Student: The target is a MarR family transcriptional regulator from Halobacteria, possibly just one domain of it, and the binder is a 94-residue minibinder.

Target sequence: MTDFSDPRPPLPEWILDAYDVLCTHSFNSAANEDSQSIPREEAIEVLCSSDELALEPEDATHAVSRLIERGYFYEVDSELRVTIPEE

Starting design: GPLVKARVVRRNGRVRAEGSSPRIVRIVREAMERFREVERIVATLRMVDGAPMIAVRMRSLKGRRARVAIPADSPRRFRRYLIMVVRALVRARQ

The predicted pose of the binder on its target:
């Protein structure tokens, strides 16, 4: 089996939508440049309360876990922070 | 099982490093030397949705913890994101 150029499937759209919701929440809440972080429990509540998503808590937890595993967020002491894309 | 690319630990003031990737070990060791507040960094290769990712977990001497997943396609990207997370881990809170 070669490792060459075998593209992997993207994250499901509903999880990417969750990412967008959380980023929008973080932007609206941030007062300064370096404070784009969201407590994990708050992130779950935001996803469950979203009119667009209205996720069950189990799905919200799953979405957050997948976003961390795929490198969209990193975590410091249960606070999520956006992983800045490399240019 | 998961492949440990680097495990770097500060013990008795000394940094000790091991792992299956000399390049990753060197990058992590350098970060540990630069940021003296860091006690442990472990970098493990994992396949996530068919994508090779380096899962990194960190601990500071004060017990703070961090984790990040970094695509396993570039040592340069690995170093950049590693330093970003280490800075967040060691940032003083007032």
């Amino acid at each position: 089996m070669t490792d060459f150029s075998d593209p992997r499937p993207p994250l499901p759209e509903w999880i990417l939508d969750a990412y967008d919701v959380l980023c929008t929440h973080s932007f609206n809440s941030a007062a300064n440049e370096d404070s784009q972080s969201i407590p994990r429990e708050e992130a779950i509540e935001v996803l469950c309360s979203s009119d667009e998503l209205a996720l069950e808590p189990e799905d919200a937890t799953h979405a957050v876990s997948r976003l961390i595993e795929r490198g969209y967020f990193y975590e410091v002491d249960s606070e999520l922070r956006v992983t800045i894309p490399e240019e | 099982g998961p492949l440990v690319k680097a495990r770097v630990v500060r013990r008795n003031g000394r940094v000790r490093a091991e792992g299956s990737s000399p390049r990753i070990v060197r990058i992590v060791r350098e970060a540990m030397e630069r940021f003296r507040e860091v006690e442990r960094i472990v970098a493990t290769l994992r396949m996530v949705d068919g994508a090779p990712m380096i899962a990194v977990r960190m601990r500071s001497l004060k017990g703070r913890r961090a984790r990040v997943a970094i695509p396993a396609d570039s040592p340069r990207r690995f170093r950049r994101y590693l330093i970003m997370v280490v800075r967040a881990l060691v940032r003083a809170r007032q």

How does the design sit?

Tutor: The structures here are models, so every effect on binding is a prediction, not a measurement. The binder's strand 5 runs along a target strand, with backbone hydrogen bonds from binder R65 to target D77 and binder R67 to target E75. Binder V68, along with M84, V85 and A88 of helix 2, gathers around target Y74. Binder D49 forms salt bridges with R66 and R70 on a target helix.

We call the best design so far the template, and each trial mutates it and is compared with it.

Student: R to Q at position 91, and binding?

Tutor: No predicted effect. Binder R91, in helix 2, sits near the like charge of target R81. Glutamine removes that charge and only grazes R81, so the repulsion apparently costs little. The template stays.

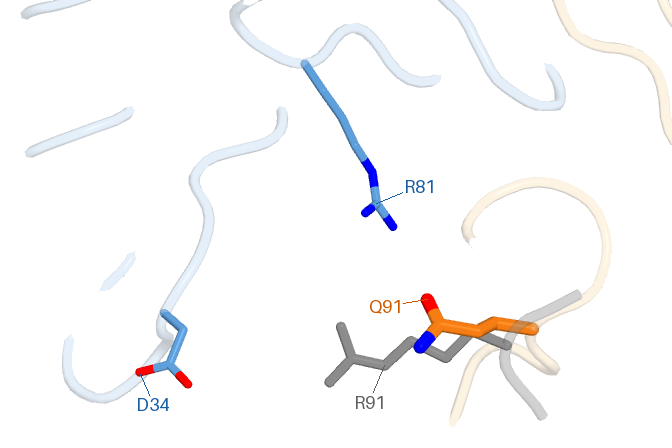
R to Q at position 91 near target D34 and R81, with the old side chain in gray, the new one in orange and target residues in blue. The close-ups each come from a single predicted structure, whose polar contacts are dashed; the discussion ignores those that don't recur across predictions.

Student: Would A to M at position 66 beat the template?

Tutor: Probably not; it is predicted to fall far short. Binder A66 rests against target V76, between the two strand 5 residues that hydrogen bond to the target's backbone. With methionine, the model finds no reliable placement for the binder. A long side chain may prise the strands apart, so alanine stays.

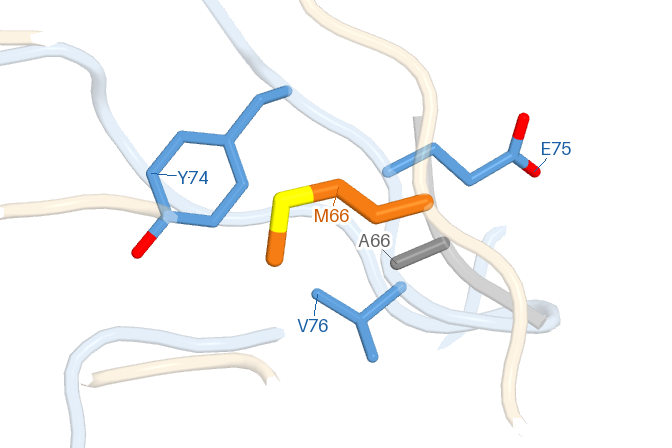
A to M at position 66, with target Y74, E75 and V76.

Student: What happens with V to R at position 48?

Tutor: Predicted binding stays put. Binder V48, on strand 3, lies against target E69 and R70. Arginine keeps only E69 and forms no salt bridge with it. Elsewhere, binder R80 gains target E86 while binder M84 loses target T83. The mutation is not kept.

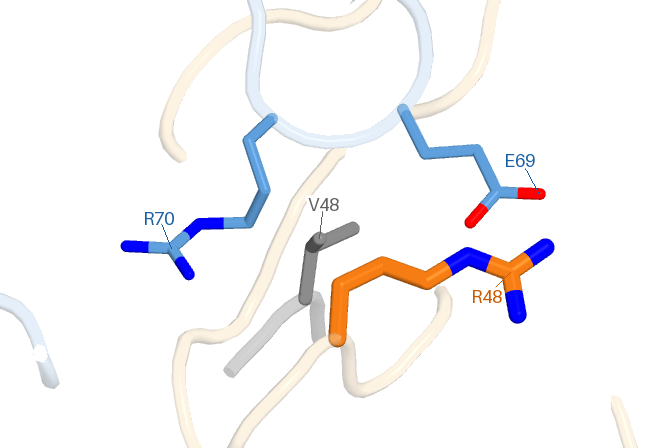
V to R at position 48, with target E69 and R70.

Student: Before I order A to Y at position 69, does it hurt binding?

Tutor: No, it is predicted to help. On strand 5, the binder's alanine reaches only target E69, while tyrosine also covers target I68. The ring probably buries more of that helix's nonpolar surface. Binder D49 also trades packing on target R70 for R8, and binder R80 meets target E86. This becomes the template.

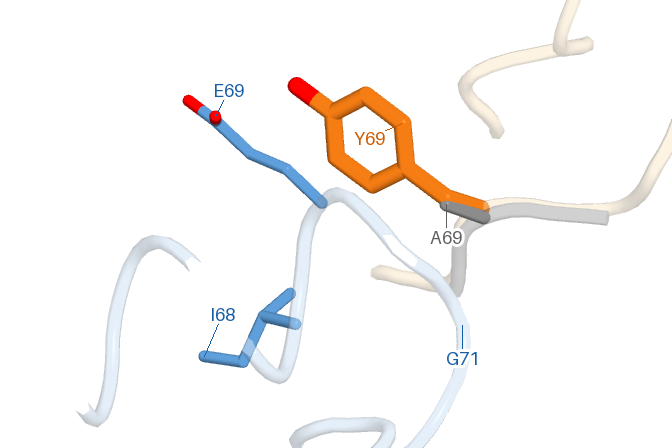
A to Y at position 69, with target I68, E69 and G71.

Student: Take Y to M at position 81 with A to M at position 88. Gain or loss?

Tutor: A wash, by prediction. Both are in helix 2. Binder Y81 packs against target T83 and hydrogen bonds to the backbone of target E86; methionine loses the bond and just brushes T83. Binder M88 adds target V76 to the Y74 and R81 that alanine touches. The effects may cancel, or both may be small. Neither is kept.

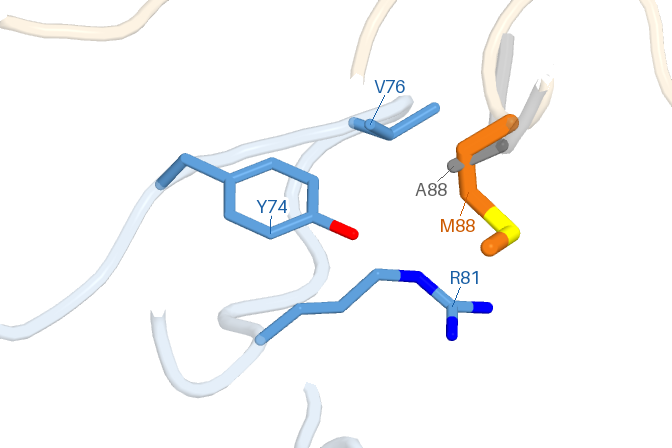
A to M at position 88, with target Y74, V76 and R81.

Student: Briefly, V to I at position 85?

Tutor: It sharply impairs predicted binding. Both side chains lean on target Y74 from helix 2, so the contacts don't explain the drop. Perhaps isoleucine's particular shape fits poorly beside the ring. Valine stays.

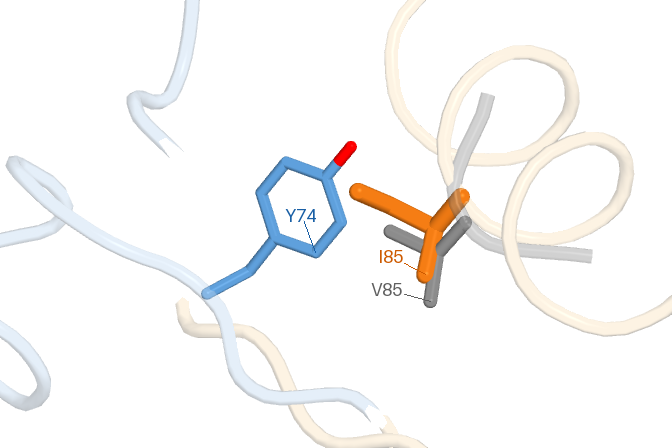
V to I at position 85, with target Y74.

Student: Would Y to L at position 81 plus I to T at position 83 outdo the template?

Tutor: Probably not; they are predicted to be even. Binder L81 still packs against target T83 but has no hydroxyl for the backbone of target E86. Binder position 83, also in helix 2, makes no lasting target contact either way. That hydrogen bond looks dispensable, and the template is unchanged.

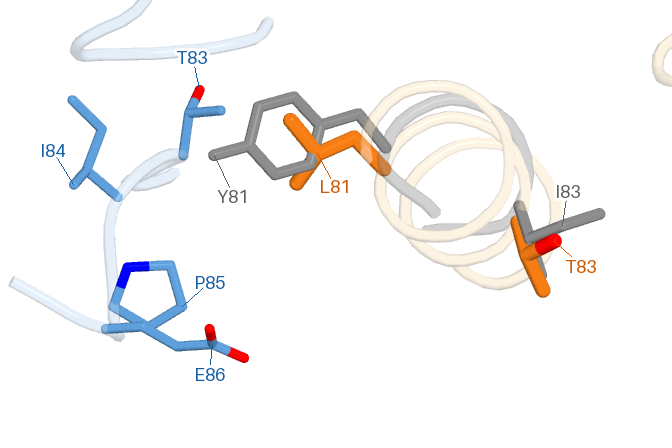
Y to L at position 81 and I to T at position 83, with target T83, I84, P85 and E86.

Student: What does V to I at position 86 do to binding?

Tutor: It is expected to stay level. Neither side chain at this helix 2 position stays in touch with the target. Binder R80 loses a salt bridge to target E86, at no evident cost. We keep valine.

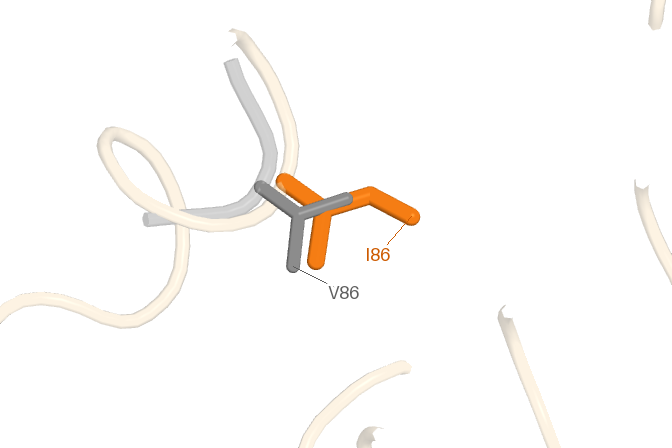
V to I at position 86, with no target residue close enough to draw.

Student: If I order A to Y at position 51 with L to Q at position 89, does binding suffer?

Tutor: No, the prediction is that it improves. Binder A51, on strand 4, touches only target R8. Tyrosine spreads across F4, P7 and R8 in the target's N-terminal loop, where phenylalanine and proline make natural partners for a ring. Binder P71 and R77 also gain target F4, and R77 hydrogen bonds to the backbone of target D3. Meanwhile binder D49 lets go of target R8, and binder R80 of target E86.

Binder position 89, in helix 2, only skims target V76 before and after. Tyrosine is the likelier cause, but the two are not separated. Both enter the template.

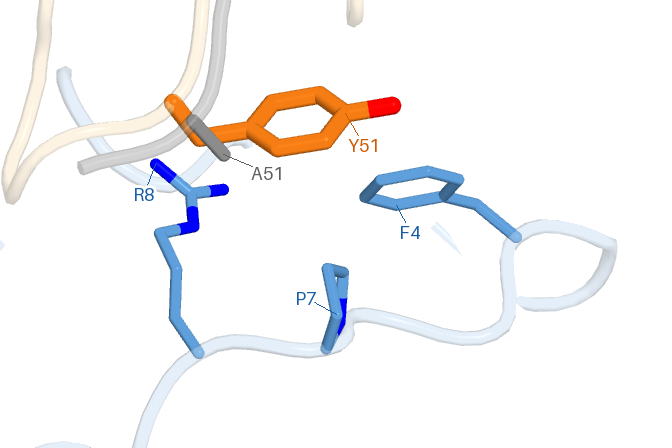
A to Y at position 51, with target F4, P7 and R8.

Student: Is V to I at position 68 a gain or a loss?

Tutor: A predicted gain. This strand 5 residue packs against target Y74 in both forms, so no new partner explains it. Isoleucine keeps the beta branching that suits a strand, and its extra carbon may fill the space by the ring more snugly. It is carried forward.

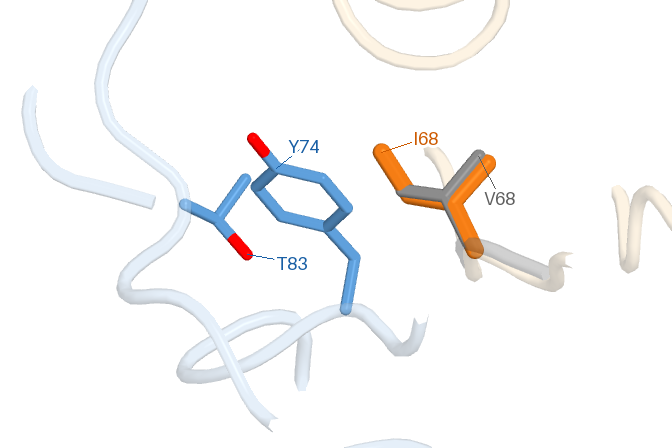
V to I at position 68, with target Y74 and T83.

Student: R to I at position 64 with R to D at position 67, and binding?

Tutor: Severely impaired, in the prediction. Both are on strand 5. Binder R64 lies against target D77, and binder R67 makes a salt bridge and backbone bonding with target E75, though it is near positive target R40. The variant has no dependable docked structure. Stripping two positive charges from beside these acids, and adding a negative one, plausibly disrupts the pairing, but neither mutation can be blamed alone. Both arginines stay.

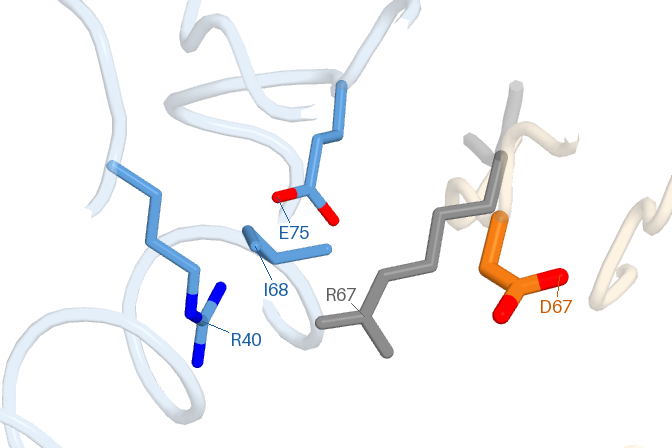
R to D at position 67, laid onto the template's pose, with target R40, I68 and E75.

Student: Would a variant with M to F at position 53 and Q to A at position 89 beat the template?

Tutor: Probably not; it is expected to fall short. Binder M53, on strand 4, lightly touches target R8, E69 and R70, while phenylalanine presses on both arginines. Position 89 still just grazes target V76. Binder V48 gains target R70 but loses its backbone hydrogen bond to target R8, and binder Y51 and P71 lose target F4. The new ring may displace the target's loop, though the pair leaves that uncertain. Neither is adopted.

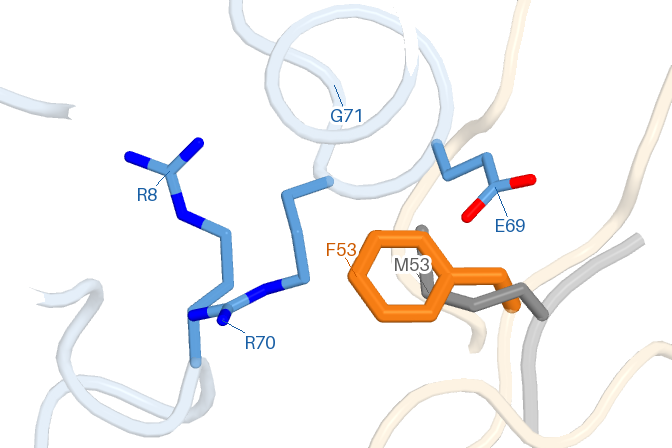
M to F at position 53, with target R8, E69, R70 and G71.

Student: What happens with M to K at position 84?

Tutor: Predicted binding goes down. From helix 2, binder M84 packs against target Y74 and P85. Lysine keeps Y74 and hydrogen bonds to the backbone of target T83, but it loses target P85, as do binder R80 and Y81. New contacts from binder D49 and Q89 don't make up for it. A charge probably suits this nonpolar patch poorly, so methionine stays.

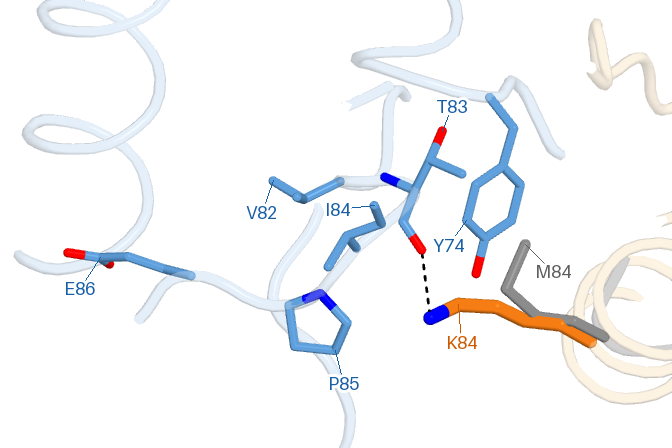
M to K at position 84, with target Y74, V82, T83, I84, P85 and E86.

Student: Before I order V to L at position 85, does it hurt?

Tutor: No, it is modelled as essentially neutral. Leucine packs against target Y74 as valine does, and binder R67 picks up target I68. Leucine and isoleucine are the same size, so the earlier drop may reflect shape more than bulk, although the template has changed since then. Valine remains.

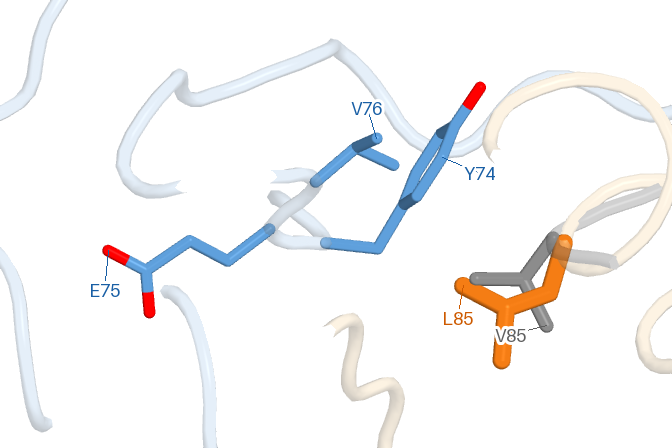
V to L at position 85, with target Y74, E75 and V76.

Student: Gain or loss for D to V at position 73?

Tutor: A predicted loss. Binder D73, in the loop before helix 2, touches target F4. Valine makes no lasting target contact, and binder R77 loses F4 too. Aspartate may help shape this loop, which would explain why a greasier residue fails to hold the ring. It is not replaced.

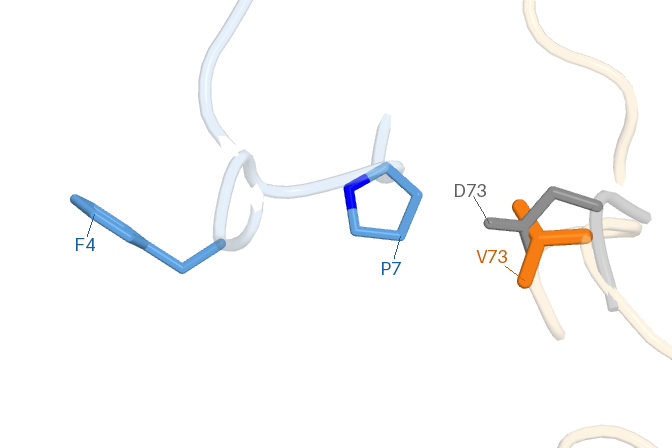
D to V at position 73, with target F4 and P7.

Student: In short, R to K at position 80?

Tutor: No computed effect. Either residue, on helix 2, forms a salt bridge with target D3 and packs against target P85. A long, positive side chain seems to suffice. The template keeps arginine.

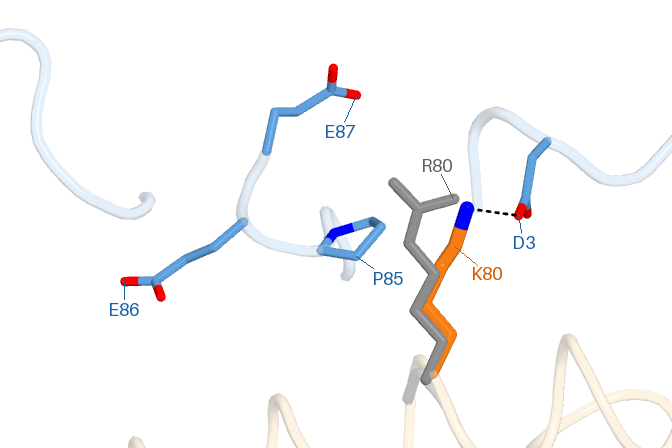
R to K at position 80, with target D3, P85, E86 and E87.

Student: Would Y to V at position 51 with A to M at position 55 overtake the template?

Tutor: Probably not; it is predicted to be far weaker. Binder V51 keeps target P7 and R8 but no longer reaches F4. Position 55, also on strand 4, has no steady hold on the target either way, though methionine might crowd the binder's own fold. Either mutation could be responsible, and neither is kept.

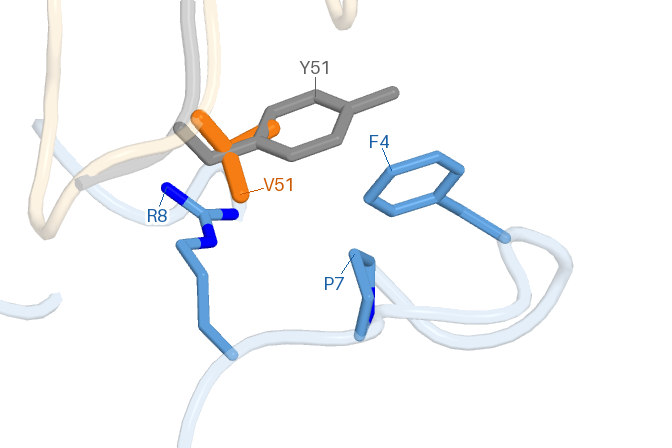
Y to V at position 51, with target F4, P7 and R8.

Student: What becomes of binding with I to M at position 68?

Tutor: It is predicted to fall steeply. Methionine keeps target Y74 and adds T83, while binder M53 gains target R70 and binder M84 gains target T83. Yet binder V48 loses its hydrogen bond to target R8, binder Y51 loses target P7, and binder P71 loses target F4. The longer, unbranched chain may shift the binder away from that loop. Isoleucine stays.

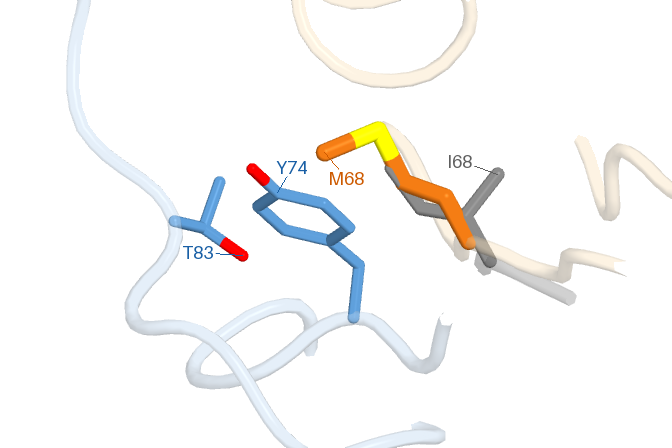
I to M at position 68, with target Y74 and T83.

Student: Which design comes out best overall?

Tutor: The one with A to Y at position 69, A to Y at position 51, L to Q at position 89 and V to I at position 68. It is predicted to bind far better than the start, with a confidently modelled interface.

Final design: GPLVKARVVRRNGRVRAEGSSPRIVRIVREAMERFREVERIVATLRMVDGYPMIAVRMRSLKGRRARIYIPADSPRRFRRYLIMVVRAQVRARQ

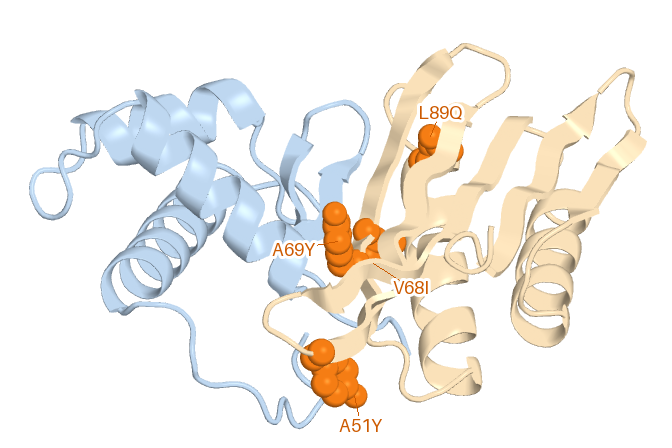
The whole final complex, with the target in pale blue, the binder in pale orange and side chains that differ from the start as orange spheres.

Student: So what does this target want from a binder?

Tutor: The predictions favor a strand paired with target E75 and D77, with a small residue at binder position 66 and arginines retained at 64 and 67. Around target Y74, they favor closely fitted nonpolar side chains: isoleucine at binder position 68, methionine at 84, and valine or leucine at 85.

Tyrosine at binder position 69 covers the target's helix. Tyrosine at 51, supported only by paired mutations, joins binder P71, D73 and R77 in holding the target's N-terminal loop. Binder D49 keeps its salt bridges to target R66 and R70, though it is never varied. Binder positions 48, 80, 86 and 91 tolerate the substitutions tried.

The predictions argue against methionine at binder position 66 or 68, isoleucine at 85, lysine at 84 and valine at 73, and less certainly against aspartate at 67 or phenylalanine at 53. They also warn against gaining a local contact at the price of the hold on target F4, P7 and R8.